# Tuning a nanobody against a bacterial universal stress protein

An aspartate on one helix of this bacterial universal stress protein sits in the grip of a tyrosine and a pair of arginines from our starting nanobody. Around it lie more acidic side chains and a strand bearing leucines.

Target sequence: MLKKEIKHILAPVDESSRSHRVVERAIEMAETFQAKLILLHVRQKVPDILGEPYYQKVLNQYMEKAEMITAPLKKLIEESGVAHEVLILEGDPAEAIIDAAGDEKCDLIVMGTRGLTNFQGMALGSVSHKVIHVMDLMILLVP

Starting nanobody: QVQLQESGGGLVQPGGSLRLSCAASGTILSRIRVGWYRQAPGKERELVASIYSSGSALYAESVEGRFTISRDNVKNTLYLQMNSLKPEDTAMYYCRDRDTESWGQGTQVTVSS

A model of the two together, with the target as the first chain:
Amino acid sequence: MLKKEIKHILAPVDESSRSHRVVERAIEMAETFQAKLILLHVRQKVPDILGEPYYQKVLNQYMEKAEMITAPLKKLIEESGVAHEVLILEGDPAEAIIDAAGDEKCDLIVMGTRGLTNFQGMALGSVSHKVIHVMDLMILLVP
Amino acid sequence: QVQLQESGGGLVQPGGSLRLSCAASGTILSRIRVGWYRQAPGKERELVASIYSSGSALYAESVEGRFTISRDNVKNTLYLQMNSLKPEDTAMYYCRDRDTESWGQGTQVTVSS
Repeated sequence: MLKKEIKHILAPVDESSRSHRVVERAIEMAETFQAKLILLHVRQKVPDILGEPYYQKVLNQYMEKAEMITAPLKKLIEESGVAHEVLILEGDPAEAIIDAAGDEKCDLIVMGTRGLTNFQGMALGSVSHKVIHVMDLMILLVP
Repeated sequence: QVQLQESGGGLVQPGGSLRLSCAASGTILSRIRVGWYRQAPGKERELVASIYSSGSALYAESVEGRFTISRDNVKNTLYLQMNSLKPEDTAMYYCRDRDTESWGQGTQVTVSS
């Protein structure tokens, strides 16, 4: 028995093919618990060394990429009717997930076991591994 | 006693830039959730940008792409670099620990031709 209700669910996503599965599972959890689903994407920080106009050009590209990743996933959540919010942070994925979970008072994280940069096979990705190690809340891993 | 003191505001033309500073004492900025807020005349205060202990950043949609939040842990100072300023950015700007109800004096930013 959980000591507290699940009211806020965080679903971190990236450009990997697994993000649709992550979101589908997060929707199921949000429906089950009647919880708010927070879709999180973490975008890259533009290198400080770049000067204008290149800094702004790269920033615009990163912002466009974040929109391309999140828009279809947001549409899936909208179609489900689940209460939701989309959050885009700039930074390191694992650290931003930890930060967002705290700030949004999340009770559950639904996340993938691997991403585009992870070792092929059975191993957890570095983002998932760090989140599991640091967080003391429920985490649902989606293979 | 936590004290956050804003500076760097001023009058600037549209398209110009300003850099706001927030000097902190009585706390270590990297250990709190700190951010920049603003209040335009007749409007509610709103979050402009926030930085987490990890260095992760969050921006209001209206300023994303134009403003950059940063933190200097050696100087214990928070910055807001504001580029491509618009008249709509005219407001009193505040530095604030996101977990408290306290507000400082603020620094005025006015964007007008």

Every structure and binding change here comes from computation, not from experiment. Residues are numbered sequentially along each chain, without an antibody numbering scheme.

That aspartate is the target's D103, met by the binder's R33, Y52 and R98. CDR2 supplies most other contacts, while the framework reaches the target's R43, Q56 and M63. Each candidate is compared with the parent, the best design so far.

## 1. Y52H and G55L

The edits are Y52H and G55L, both in CDR2, and the predicted effect is a far looser hold. The binder's Y52 rests against the target's D99 and D103, hydrogen-bonding to the latter, while G55 only grazes the target's E90.

The candidate has no reliable docked structure. Histidine may cover the helix poorly, or leucine may crowd a turn that needs glycine, but the pairing hides which matters.

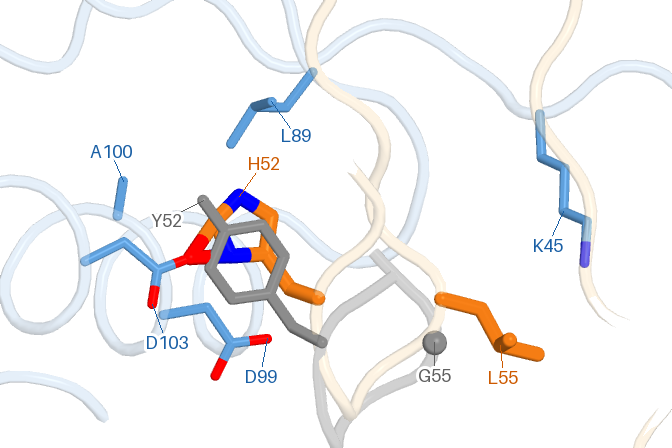
Y52H and G55L near the target's L89, D99 and D103, with old side chains gray, new ones orange and target residues blue. In every panel, a dashed line is a polar contact in that particular model; the text goes by what most predictions agree on, which may be fewer bonds.

## 2. G55F and Y59H

With G55F and Y59H present, the modelled hold loosens sharply. Both original CDR2 residues brush the target's E90, and Y59 also brushes its R43. No dependable binding geometry emerges afterward. Glycine permits backbone angles that other residues resist, so losing it is a plausible cost, though Y59H could equally be responsible.

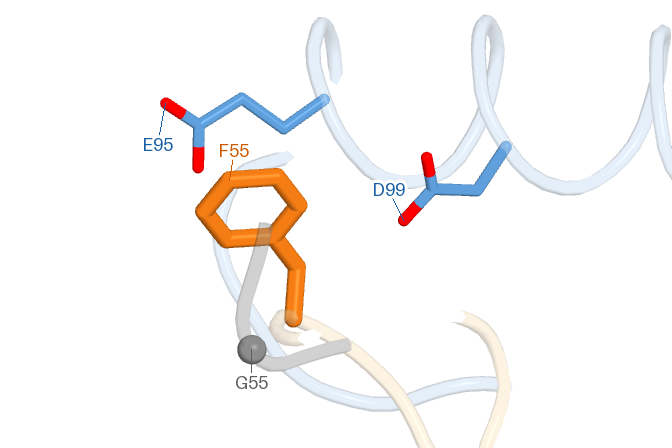
G55F with the target's E95 and D99.

## 3. Y59E

The Y59E candidate's predicted affinity sinks far below the parent's. Glutamate could in principle pair with the target's R43, but the target's E90 is also close, and the model finds no convincing placement. Charge repulsion is one possibility, and loss of the ring is another.

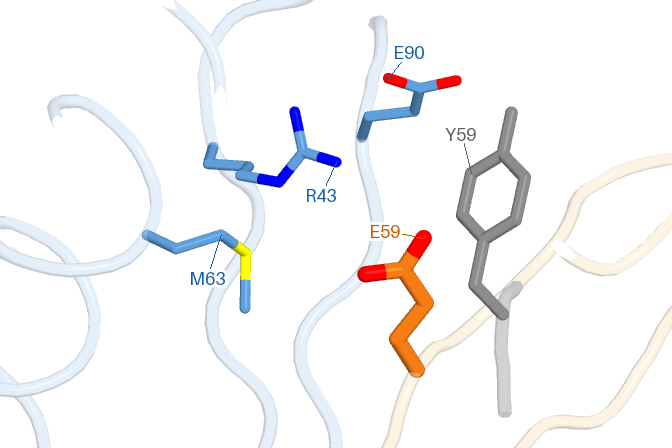
Y59E with the target's R43, M63 and E90.

## 4. Y52F

Relative to the parent, Y52F leaves the computed association about the same. Phenylalanine gives up the hydrogen bond to the target's D103, stays against D99 and D103, and adds contact with its L89. The hydroxyl therefore looks dispensable when the ring remains. The parent keeps Y52.

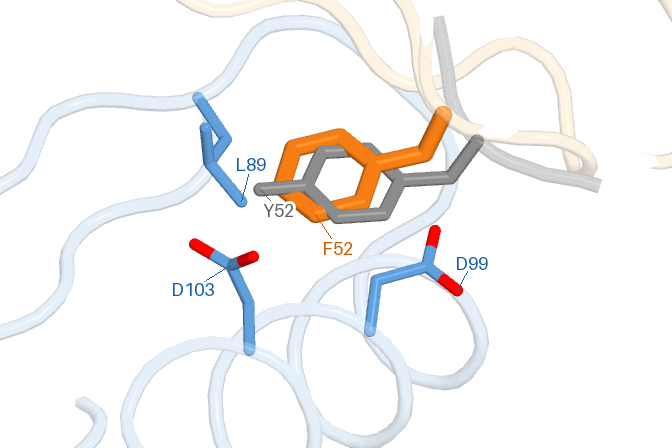
Y52F with the target's L89, D99 and D103.

## 5. Y59L

When it comes to Y59L, predicted binding gets much worse. Tyrosine's light touch on the target's R43 and E90 gives way to an uncertain complex. Leucine is uncharged, so repulsion cannot be the common explanation at this position. Y59 may support the shape of CDR2, since its slight target contacts don't explain such a loss.

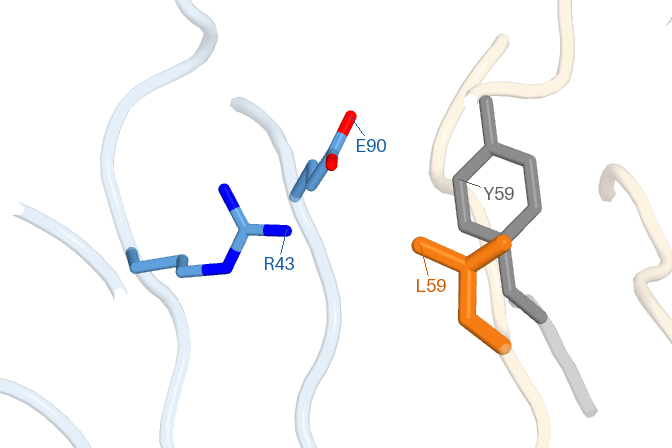
Y59L with the target's R43 and E90.

## 6. L58R

The edit is L58R, in CDR2, and the predicted hold is looser. Like leucine, arginine lies against the target's L87 and L89, and it adds a salt bridge to the target's E104. That bridge apparently fails to repay the cost of putting a charged, flexible side chain on a greasy patch.

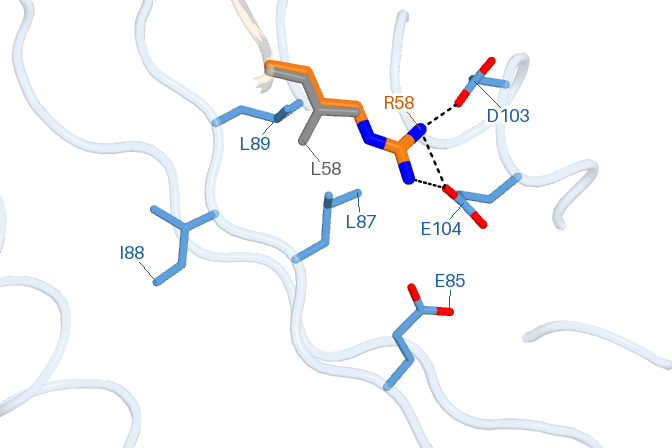
L58R with the target's L87, L89 and E104 and their neighbors.

## 7. L58Y

Provided L58Y is present, the hold is expected to tighten. The partners are unchanged: the target's L87 and L89. A broad, rigid ring probably covers these leucines more fully than the old side chain does. L58Y joins the parent.

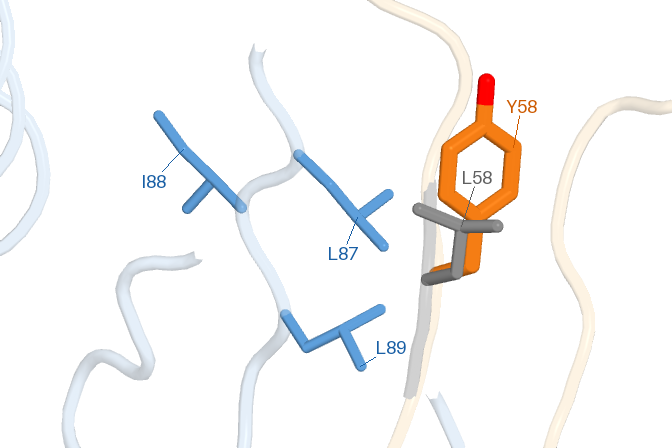
L58Y with the target's L87, I88 and L89.

## 8. S56T

The S56T candidate's computed affinity drops far below the parent's. In CDR2, S56 nestles against the target's A96 and hydrogen-bonds to its D99. Threonine keeps a hydroxyl, yet the model can no longer settle on a complex. The pocket may have no room for an extra methyl group.

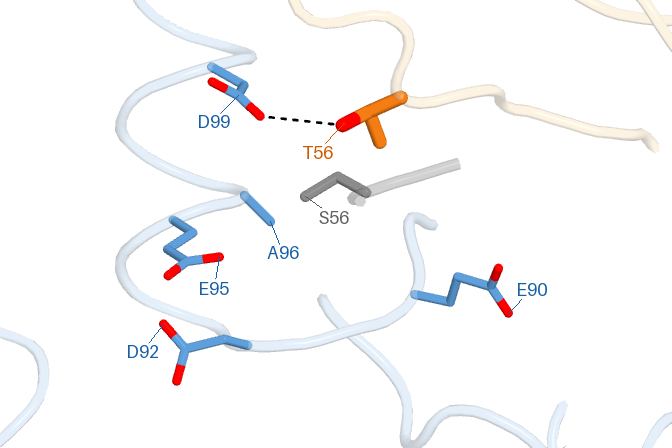
S56T with the target's A96, D99 and nearby acidic residues.

## 9. S54T

Compared with the parent, S54T greatly weakens the predicted association. Both serine and threonine at this CDR2 position touch the target's E95 and hydrogen-bond to its D99, and threonine also presses against D99. The contacts don't account for the loss, though a branched side chain might strain the turn.

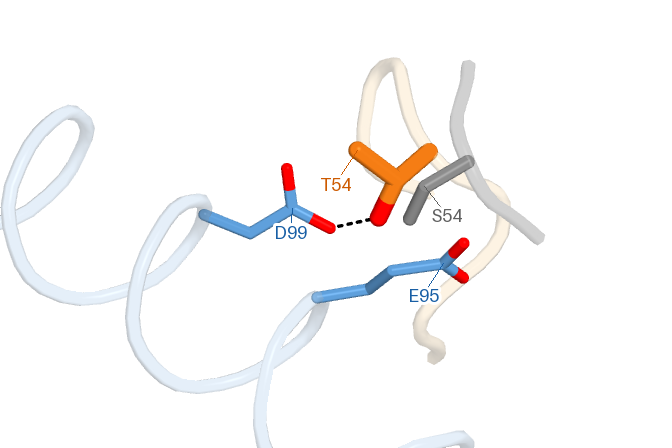
S54T with the target's E95 and D99.

## 10. Y58F

As for Y58F, modelled binding stays about where it is. Either ring lies across the target's L87 and L89, which suggests that the earlier gain comes from aromatic surface and owes little to the hydroxyl. Y58 stays in the parent.

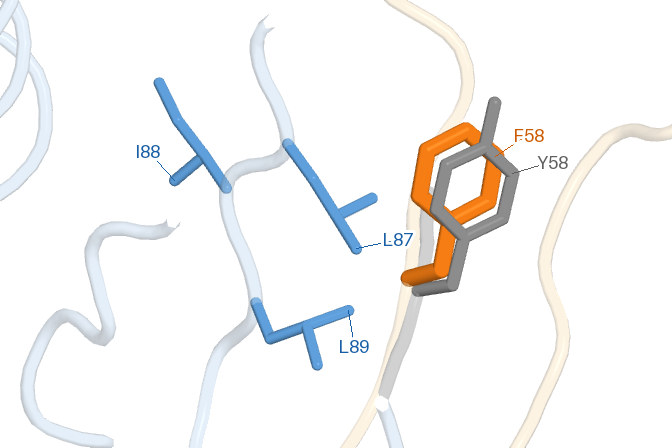
Y58F with the target's L87, I88 and L89.

## 11. Y59T

The edit is Y59T, and the predicted result is a much looser hold. Tyrosine skims the target's R43 and E90, whereas threonine leaves the docking unresolved. Acidic, aliphatic and small polar replacements all fare badly on their own, consistent with a structural role for the ring.

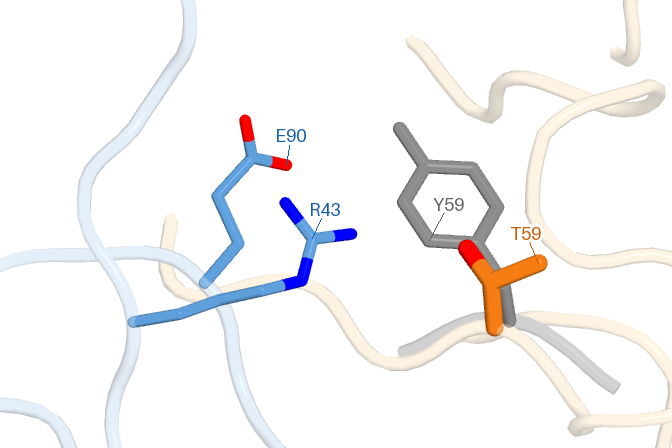
Y59T with the target's R43 and E90.

## 12. R31E and A57I

With R31E and A57I together, the computed hold tightens. Position 31, in CDR1, has no lasting target contact before or after. Position 57, in CDR2, keeps its backbone hydrogen bond to the backbone of the target's E90.

Isoleucine may favor the extended shape that bond needs, or the charge reversal may help indirectly. The contacts don't say, and neither edit is tested alone. Both are carried forward.

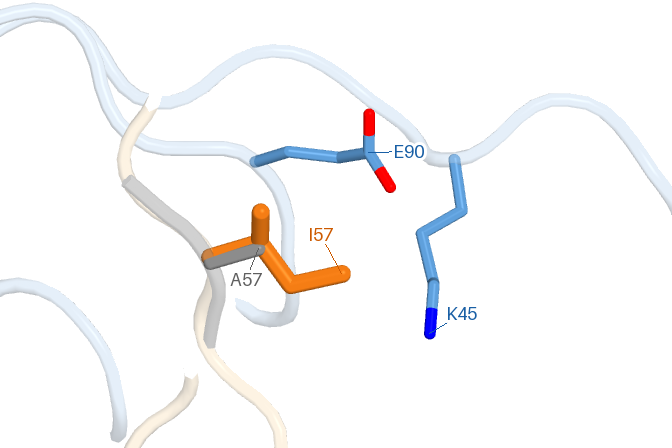
A57I with the target's K45 and E90.

## 13. R98M

The R98M candidate's predicted affinity rises above the parent's. In CDR3, R98 forms a salt bridge with the target's D103, while methionine makes no persistent target contact. The binder's Y52 also loses its hydrogen bond to D103 and a contact it has in the parent with the target's L89.

Lost contacts don't explain a gain. Perhaps the bridge adds little because the binder's R33 already pairs with D103, and two nearby arginines repel each other. R98M enters the parent.

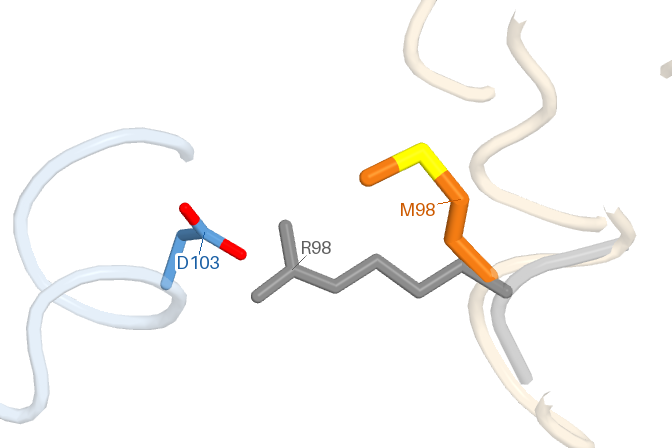
R98M with the target's D103.

## 14. S56R and Y58L

Relative to the parent, S56R with Y58L weakens the modelled association severely. S56 engages the target's A96 and D99, and Y58 covers its L87 and L89; the candidate yields no trustworthy arrangement. Leucine at 58 docks in the starting design, so suspicion falls mainly on arginine crowding position 56, though the edits aren't separated here.

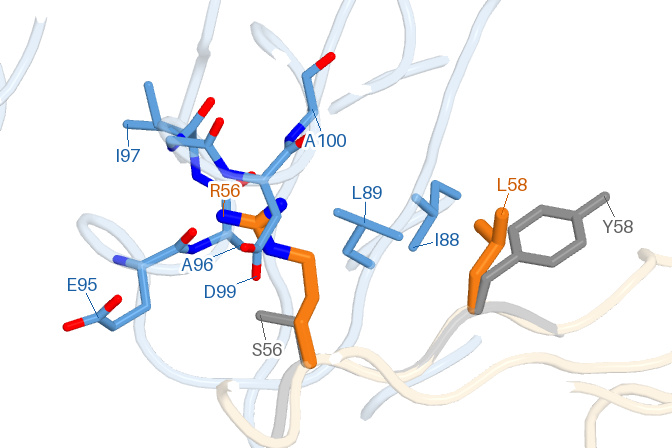
S56R and Y58L laid onto the parent's pose, with target residues including L89, A96 and D99.

## 15. Y52R

When it comes to Y52R, predicted binding gets far worse. Tyrosine lies against the target's D99 and D103, seemingly inviting partners for arginine, yet no credible complex results. Since phenylalanine is tolerated, this spot probably needs a flat six-membered ring more than a complementary charge.

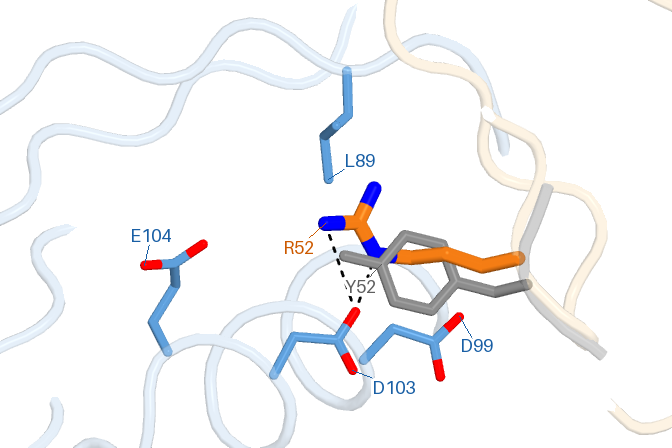
Y52R with the target's L89, D99, D103 and E104.

## What this target wants

The best design is candidate 13, carrying R31E, A57I, L58Y and R98M. It is predicted to bind far better than the start, with a confidently modelled interface.

Final nanobody: QVQLQESGGGLVQPGGSLRLSCAASGTILSEIRVGWYRQAPGKERELVASIYSSGSIYYAESVEGRFTISRDNVKNTLYLQMNSLKPEDTAMYYCRDMDTESWGQGTQVTVSS

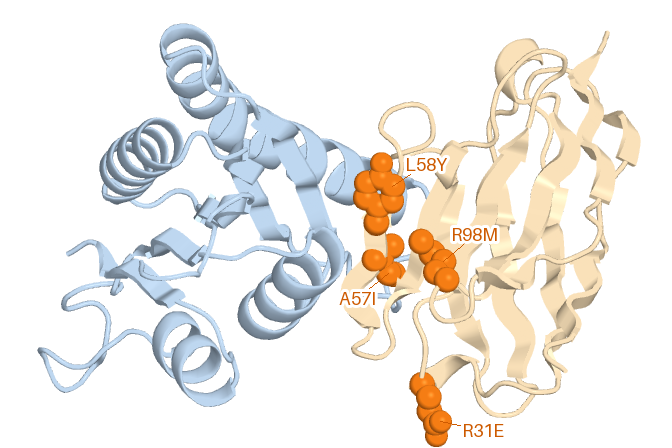
The final complex, with the target pale blue, the binder pale orange and side chains that differ from the start as orange spheres.

The predictions favor an interface carried by CDR2. They prefer tyrosine or phenylalanine at binder position 58, over the target's L87 and L89, and at 52, against its D99 and D103. Small serines at 54 and 56 supply hydrogen bonds to the target's D99, and the backbone at 57 pairs with its E90. I57 and E31 are supported only as a pair.

The binder's R33 keeps a salt bridge to the target's D103, while position 98 does better as methionine. In the framework, E64 meets the target's R43 and M63, and G65 bonds to its Q56; these two and R33 remain untested.

The predictions argue against enlarging either serine, replacing Y59 and, less certainly, replacing G55. They also discourage adding arginine just because the target is acidic: close fit appears to count for more here than extra salt bridges.